Client: The target is an HTH crp-type domain-containing protein from Actinoplanes: MTDPHRQIVFAGGSPWAAFSQNEMYKLAGESSTGPLHIRVLFAAMGKMNAFGHAELRVGELARILGTVTDTGEVMACRRDSVSAAIKEAKSRGLIAPESKARCLVLRHHIFQKSTKDRWRCSVHDLD

My starting antibody Fv, numbered sequentially along its heavy (HC) and light (LC) chains, is: VH: QVQLVQSGAEVKKPGSSVKVSCKASGGTFSNNLIHWVRQAPGQGLEWIGRINFTSGATNYNQKFKGRATITADKSTSTAYMELSSLRSEDTAVYYCARVTYQPFQGLEYWGQGTLVTVSS VL: QIQLTQSPSSLSASVGDRVTITCSASSSVDFLYWYQQKPGKAPKAWIYYDDMLESGVPSRFSGSGSGTDYTLTISSLQPEDFATYYCQQTNKGTYTFGGGTKVEIK

In silico complex, binder last:
Amino acid sequence: MTDPHRQIVFAGGSPWAAFSQNEMYKLAGESSTGPLHIRVLFAAMGKMNAFGHAELRVGELARILGTVTDTGEVMACRRDSVSAAIKEAKSRGLIAPESKARCLVLRHHIFQKSTKDRWRCSVHDLD
Amino acid sequence: QVQLVQSGAEVKKPGSSVKVSCKASGGTFSNNLIHWVRQAPGQGLEWIGRINFTSGATNYNQKFKGRATITADKSTSTAYMELSSLRSEDTAVYYCARVTYQPFQGLEYWGQGTLVTVSS
Amino acid sequence: QIQLTQSPSSLSASVGDRVTITCSASSSVDFLYWYQQKPGKAPKAWIYYDDMLESGVPSRFSGSGSGTDYTLTISSLQPEDFATYYCQQTNKGTYTFGGGTKVEIK
């Protein structure tokens, strides 16, 4: 019985590199990173579990995609802009079609995470 | 490499004022905020306020409104905190600190601290 | 204004112990931060955004919680972990620190 986190293999033996999830989440929060749908992808990468599910709290994605005022107050991204960004990310194939603001889903052929996670999420788990 | 270098320790009499400086260097961040935090001997951390270097916009802890004045000089990348009408309970180490990334509000970079002693 | 209450104010523990520190907010907060401070030194950012470790923070540290109740946990206490830990929040740009928790040997 081998430790699965030592055996990251992509199809056809494709090479891979490791990135810090915390750094990916920081990039999601930075407005200069890129358009909102790219920042959605970074948020998913930063919070995904071994099943590719990035479960987020109510309003968390809107705040991560938000802006900071001159006095340091965080202004959440508008709900319709968050919805549009998720839709754009889906249409470009960056995140899976079942993704929601409360749980962004990455397709397993793009990523692997070698951990001992026991369930997918509270949003997509029907039993 | 972000650095915050503060002015030296000061000894002040009750009723006077103190002005502590904080020179910022290094790093290219979208965040232009400098915060001031103090810590009395054996006590916890207390937020005083902050300033945006670029706009000059400030925000203060209500406890210090009327006594604390935070300013900045963009040309020297230096922030200042002035505390007036000093009392013995204002004896503390005064820190400046800088926020790293939007929308994260954590104080990642700290100055070395400036001890201000208020005694007669 | 949101107040943060840390518990305990101090604790004594042995190397290898599991240590848990709590931070309770008077009302719901969006984000919670943790700082480590050693005597005579400026605080260090330790955990941001509730559960994200700063660079160089050992994996034995973890943060958790949401709403009003947050914890910092050290799974196996090490000699370099003896310090004071502070929680901190922002609400509309106003910063509040907890009173601190001092972690001591024995």

Consultant: All structures and binding effects here come from computation, not measurement.

Client: Would LC F31Q+M52Y be a step backward?

Consultant: Yes, predicted binding worsens sharply. In the parent, our best design so far, LC F31 rests against target R63, and LC M52 against target N22 and Y25. The variant has no reliable pose, so the cause is unclear.

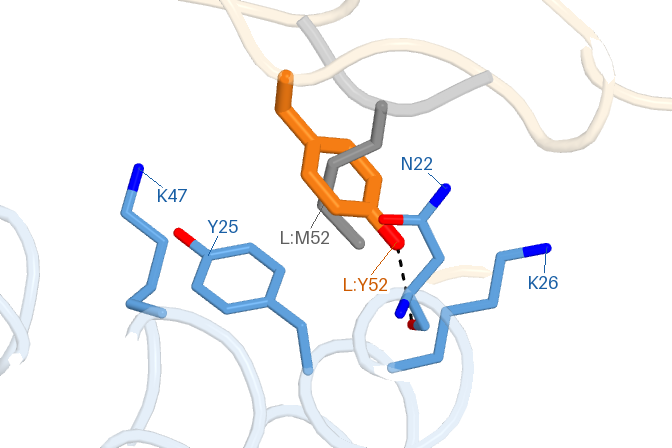
LC M52Y near target N22 and Y25, with the old side chain gray, the new one orange and target residues blue. The close-ups each come from a single predicted structure, whose polar contacts are dashed; the text follows the consensus of the predictions, so the two can differ.

Client: With HC F104L + LC D30R+M52R, does the binder become less sticky?

Consultant: Yes, far less sticky in the prediction. The parent's HC F104 nestles among target Y25, K26 and I64, while LC D30 forms a salt bridge with target R63. Reversing that charge may cause repulsion, but no dependable structure emerges, and any of the swaps could contribute.

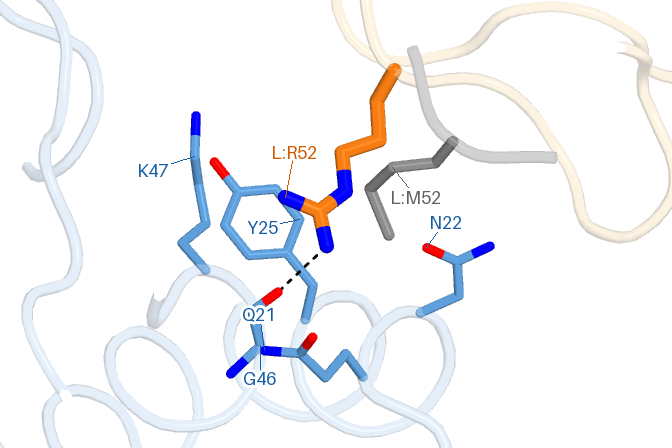
LC M52R near target N22, Y25 and K47.

Client: Would HC N52D+F104S make binding worse or better?

Consultant: Much worse, as modelled. HC N52 originally hydrogen-bonds to the backbone of target D70. Aspartate would bring like charges together, and serine removes the HC F104 ring. Either could hurt, though the variant cannot be placed confidently.

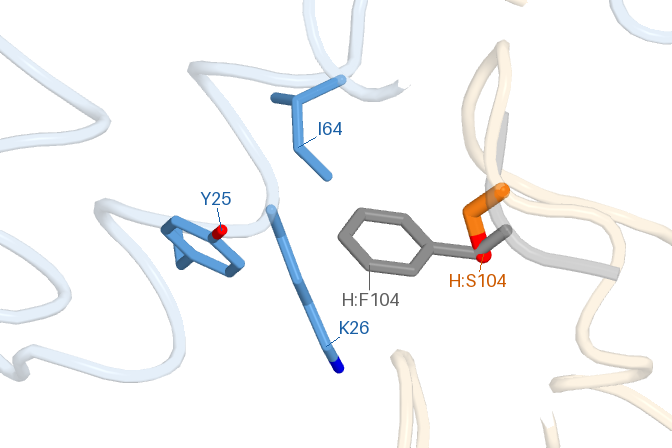
HC F104S near target Y25, K26 and I64.

Client: Is HC N52S + LC M52Q a step backward?

Consultant: Yes, a large predicted one. Serine may be too short to reach target D70's backbone, and glutamine puts a more polar group beside target Y25. Without a trustworthy pose, these remain guesses.

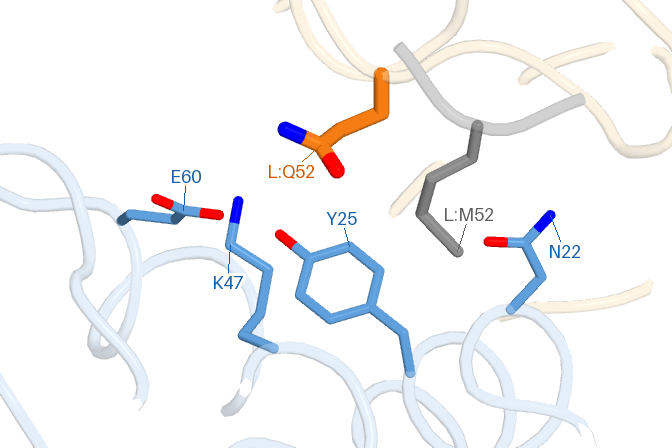
LC M52Q near target N22 and Y25.

Client: Does LC D30W+G93H make it less sticky?

Consultant: No, it is predicted to be about equally sticky, and the parent stays. LC W30 trades the salt bridge for packing against target R63, V74, M75 and A76, which may compensate. LC H93, like the glycine before it, only grazes the target.

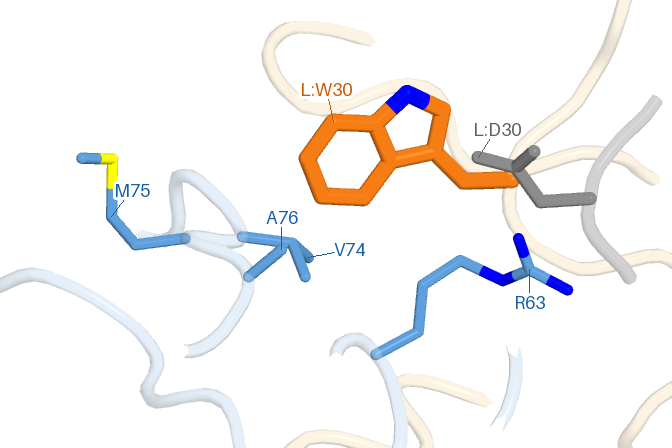
LC D30W near target R63, V74, M75 and A76.

Client: Hypothetically, would LC F31W+Y49N+M52Q bind worse or better?

Consultant: Far better by prediction, and it becomes the parent. The larger ring of LC W31 reaches target E60 and I64 as well as R63. LC N49 hydrogen-bonds to target Y25, replacing tyrosine's packing against Y25 and I64. LC Q52 keeps contact with target Y25 but gives up N22. A broad ring with a smaller polar neighbour may fit these helices better, though no swap is tested alone.

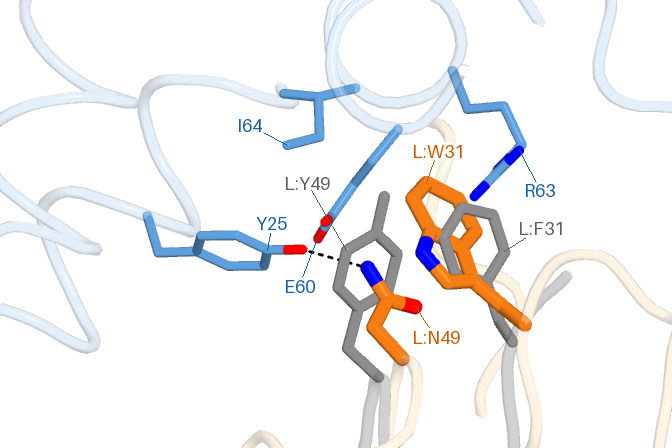
LC F31W+Y49N near target Y25, E60, R63 and I64.

Client: Would LC D50E+Q52Y set the binder back?

Consultant: Yes, computed binding worsens. LC E50 preserves the salt bridge to target R57. LC Y52 adds packing against target N22 and K47 and a hydrogen bond to the G46 backbone, but LC W31 loses target I64. Perhaps the extra bulk disturbs the neighbouring fit.

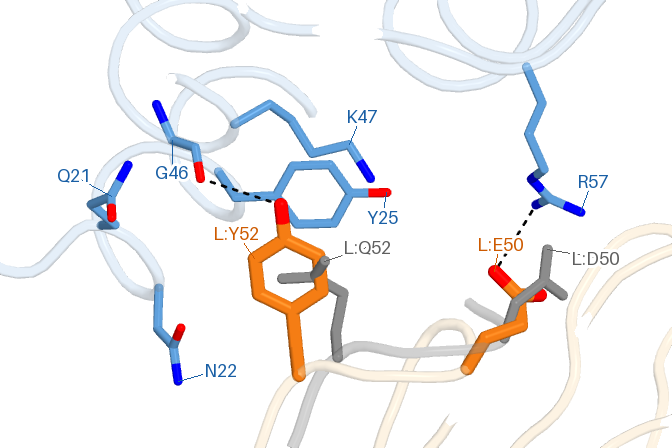
LC D50E+Q52Y near target Y25, G46, K47 and R57.

Client: With HC Y101N+Q105G + LC G93A, is it less sticky?

Consultant: Yes, much less, according to the prediction. HC N101 retains target E30 but loses K26, and HC G105 gives up target V74. LC A93 gains packing against target E73, while HC P103 loses target I64. Trimming the heavy-chain CDR3 loop may loosen its seating.

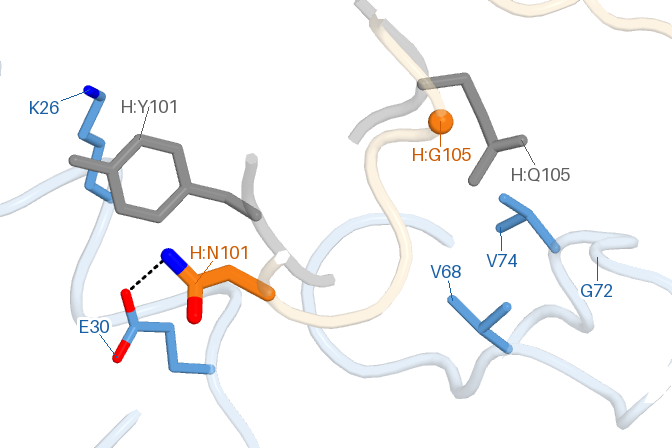
HC Y101N+Q105G near target K26, E30 and V74.

Client: Would HC N59T+Y101Q be worse or better?

Consultant: Better, as computed, and this is the new parent. HC N59 only brushes target T71, whereas threonine hydrogen-bonds to its backbone. HC Q101 exchanges packing against target K26 and E30 for a hydrogen bond to the K26 backbone. HC S55 also gains one to target D70. Together, these suggest that well-placed polar groups suit the target's accessible backbone.

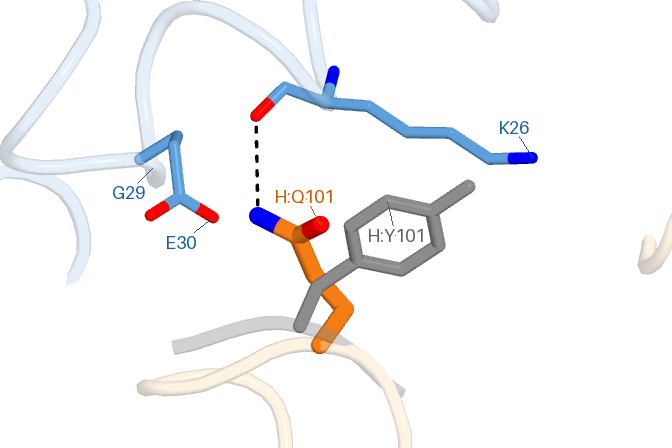
HC Y101Q near target K26, G29 and E30.

Client: Would HC Q101Y + LC W31F+N91Y be a step backward?

Consultant: Yes, predicted binding falls steeply. HC Y101 lies against target K26 without the backbone bond, and LC F31 falls short of target I64, which HC F104 also loses. LC position 91 makes no lasting contact either way, so the reversions seem the likelier causes.

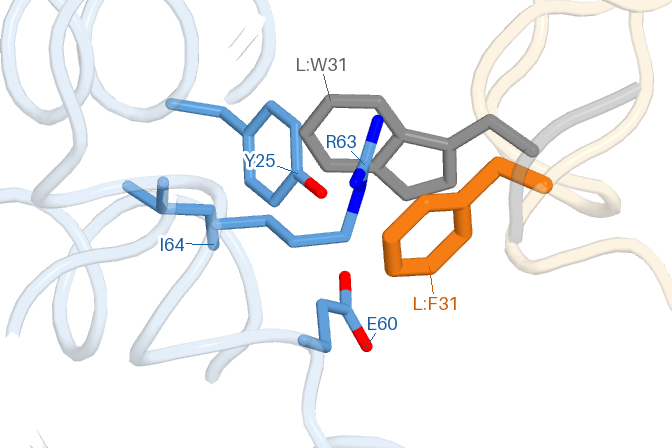
LC W31F near target E60, R63 and I64.

Client: Does HC R50Y+Q105M reduce stickiness?

Consultant: Yes, it is modelled as less sticky. HC Y50 keeps arginine's hydrogen bond to the target T71 backbone and adds one to G72. However, HC M105 cannot make glutamine's bond to target G72 and shifts from V74 to V68 and G72. HC T59 loses its bond too, so this polar network may be hard to rearrange.

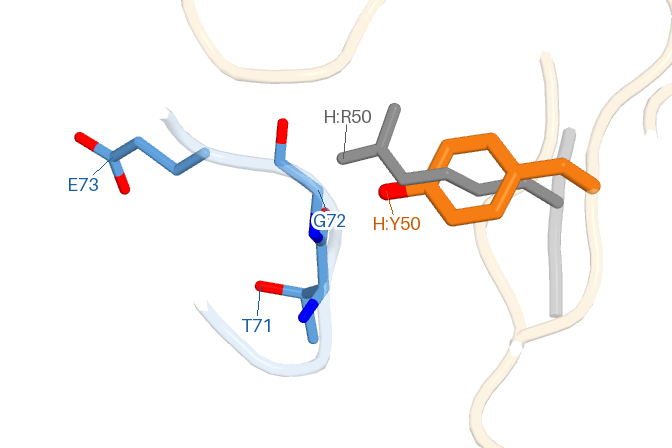
HC R50Y near target T71, G72 and E73.

Client: Is HC T59N+Q101Y + LC Y49 in place of N49, that is, HC T59N+Q101Y + LC N49Y, worse or better?

Consultant: Far worse in the prediction. These reversions replace side chains that hydrogen-bond to target T71, K26 and Y25, respectively, and no convincing pose remains. LC Y49 might also crowd LC W31, but the effects cannot be separated.

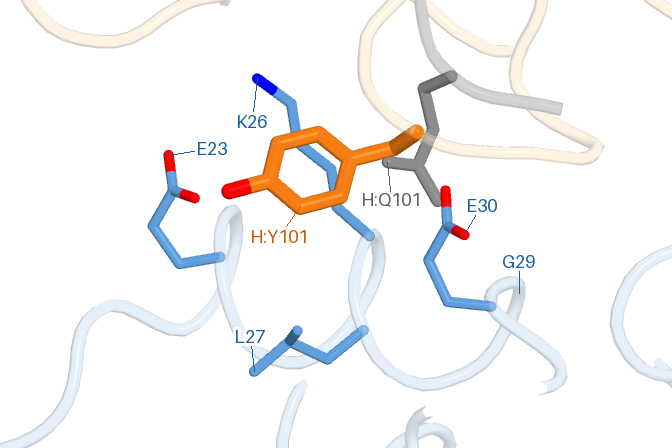
HC Q101Y near target K26, G29 and E30.

Client: Would HC P103V + LC G93R be a step backward?

Consultant: No, the prediction is more like standing still, so the parent remains. HC V103 keeps proline's contacts with target G29, I64 and V74 and adds G66 and T67. LC R93 turns a glancing contact with target E73 into a salt bridge. HC Q101 loses its backbone bond, possibly offsetting the gains.

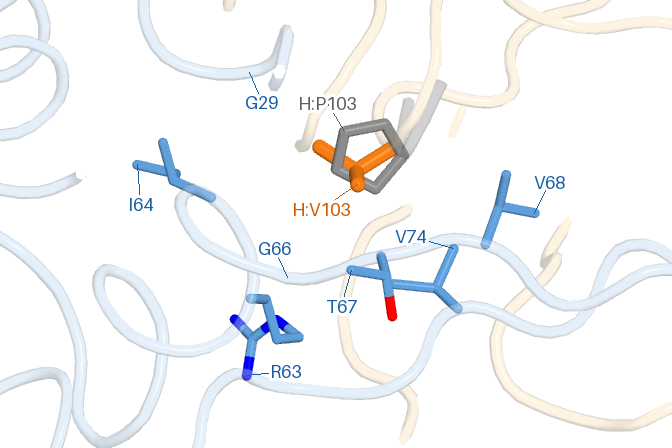
HC P103V near target G29, I64, G66, T67 and V74.

Client: With HC F104D + LC L53F, does it become less sticky?

Consultant: Yes, expected stickiness drops greatly, and no reliable pose is found. The parent's HC F104 covers target Y25, G29 and I64, while LC L53 merely skims target N22. Burying a charge in that largely nonpolar patch is the more plausible problem.

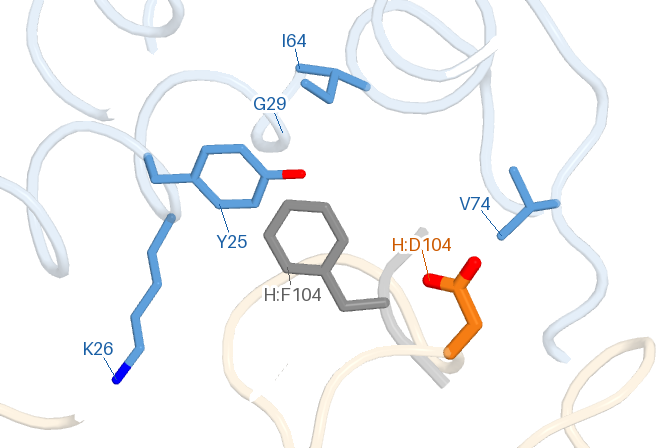
HC F104D near target Y25, G29 and I64.

Client: Would HC S55G+T59D + LC D51N bind worse or better?

Consultant: Worse, by prediction. The heavy-chain swaps remove hydrogen bonds to target D70 and T71, and neutral LC N51 loses the salt bridge to target K47. Each loss could contribute.

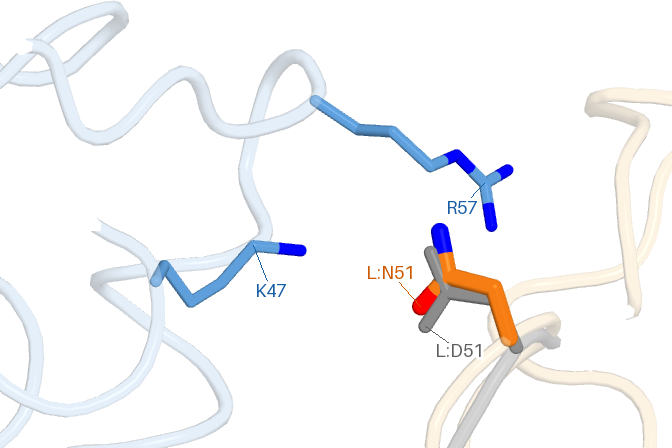
LC D51N near target K47 and R57.

Client: Is HC P103V + LC D50F+K92G a step backward?

Consultant: No, computed binding is about level, and the parent is kept. HC V103 again adds target G66 while HC Q101 loses its bond. LC F50 leans against target R57 in place of the salt bridge, suggesting that packing can substitute there. LC position 92 hardly reaches target E73 with either residue.

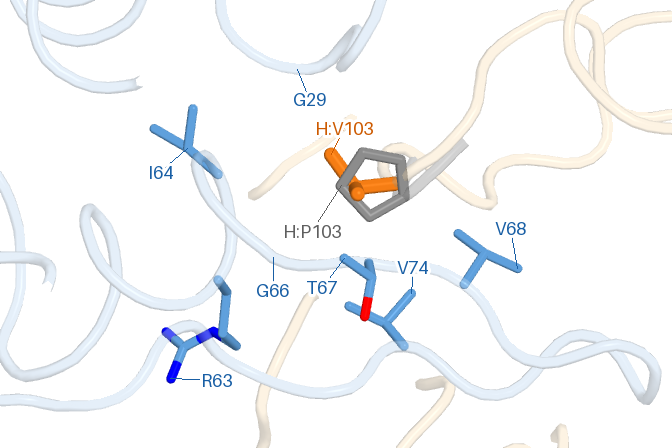
HC P103V near target G29, I64, G66 and V74.

Client: Which design comes out best overall?

Consultant: HC N59T+Y101Q + LC F31W+Y49N+M52Q. It is predicted to bind far better than the start, with moderate confidence in its interface: VH: QVQLVQSGAEVKKPGSSVKVSCKASGGTFSNNLIHWVRQAPGQGLEWIGRINFTSGATTYNQKFKGRATITADKSTSTAYMELSSLRSEDTAVYYCARVTQQPFQGLEYWGQGTLVTVSS VL: QIQLTQSPSSLSASVGDRVTITCSASSSVDWLYWYQQKPGKAPKAWIYNDDQLESGVPSRFSGSGSGTDYTLTISSLQPEDFATYYCQQTNKGTYTFGGGTKVEIK

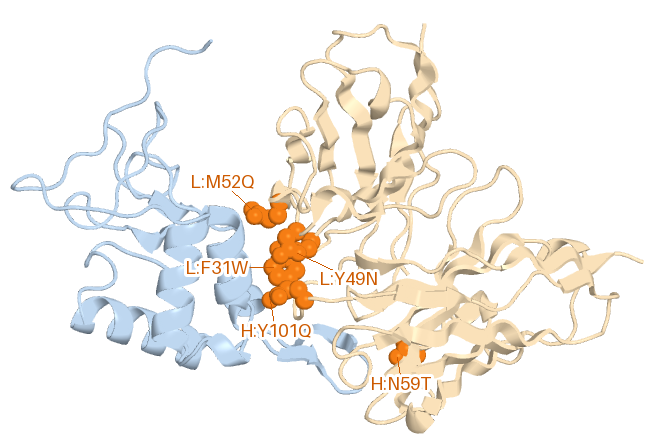
The final complex, with the target pale blue, the binder pale orange and side chains changed from the start as orange spheres.

Client: What does this target want from a binder?

Consultant: The predictions favor a nonpolar centre: proline or valine at HC 103 and phenylalanine at HC 104 against target Y25, G29, I64 and V74, with the broad ring of LC W31 over target E60, R63 and I64.

Around it, they favor hydrogen-bonding side chains: LC N49 for target Y25, HC Q101 for the target K26 backbone, and HC R50, N52, S55, T59 and Q105 along target D70 to G72. Acidic LC D30, D50 and D51 pair with target R63, R57 and K47, although aromatic rings appear tolerated at LC 30 and 50.

Because the swaps come in groups, the cautions are inferences: avoid small or charged residues at HC 104, added bulk at LC 52, and stripping hydrogen bonds from the heavy-chain loops. Extra contacts alone do not ensure better predicted binding.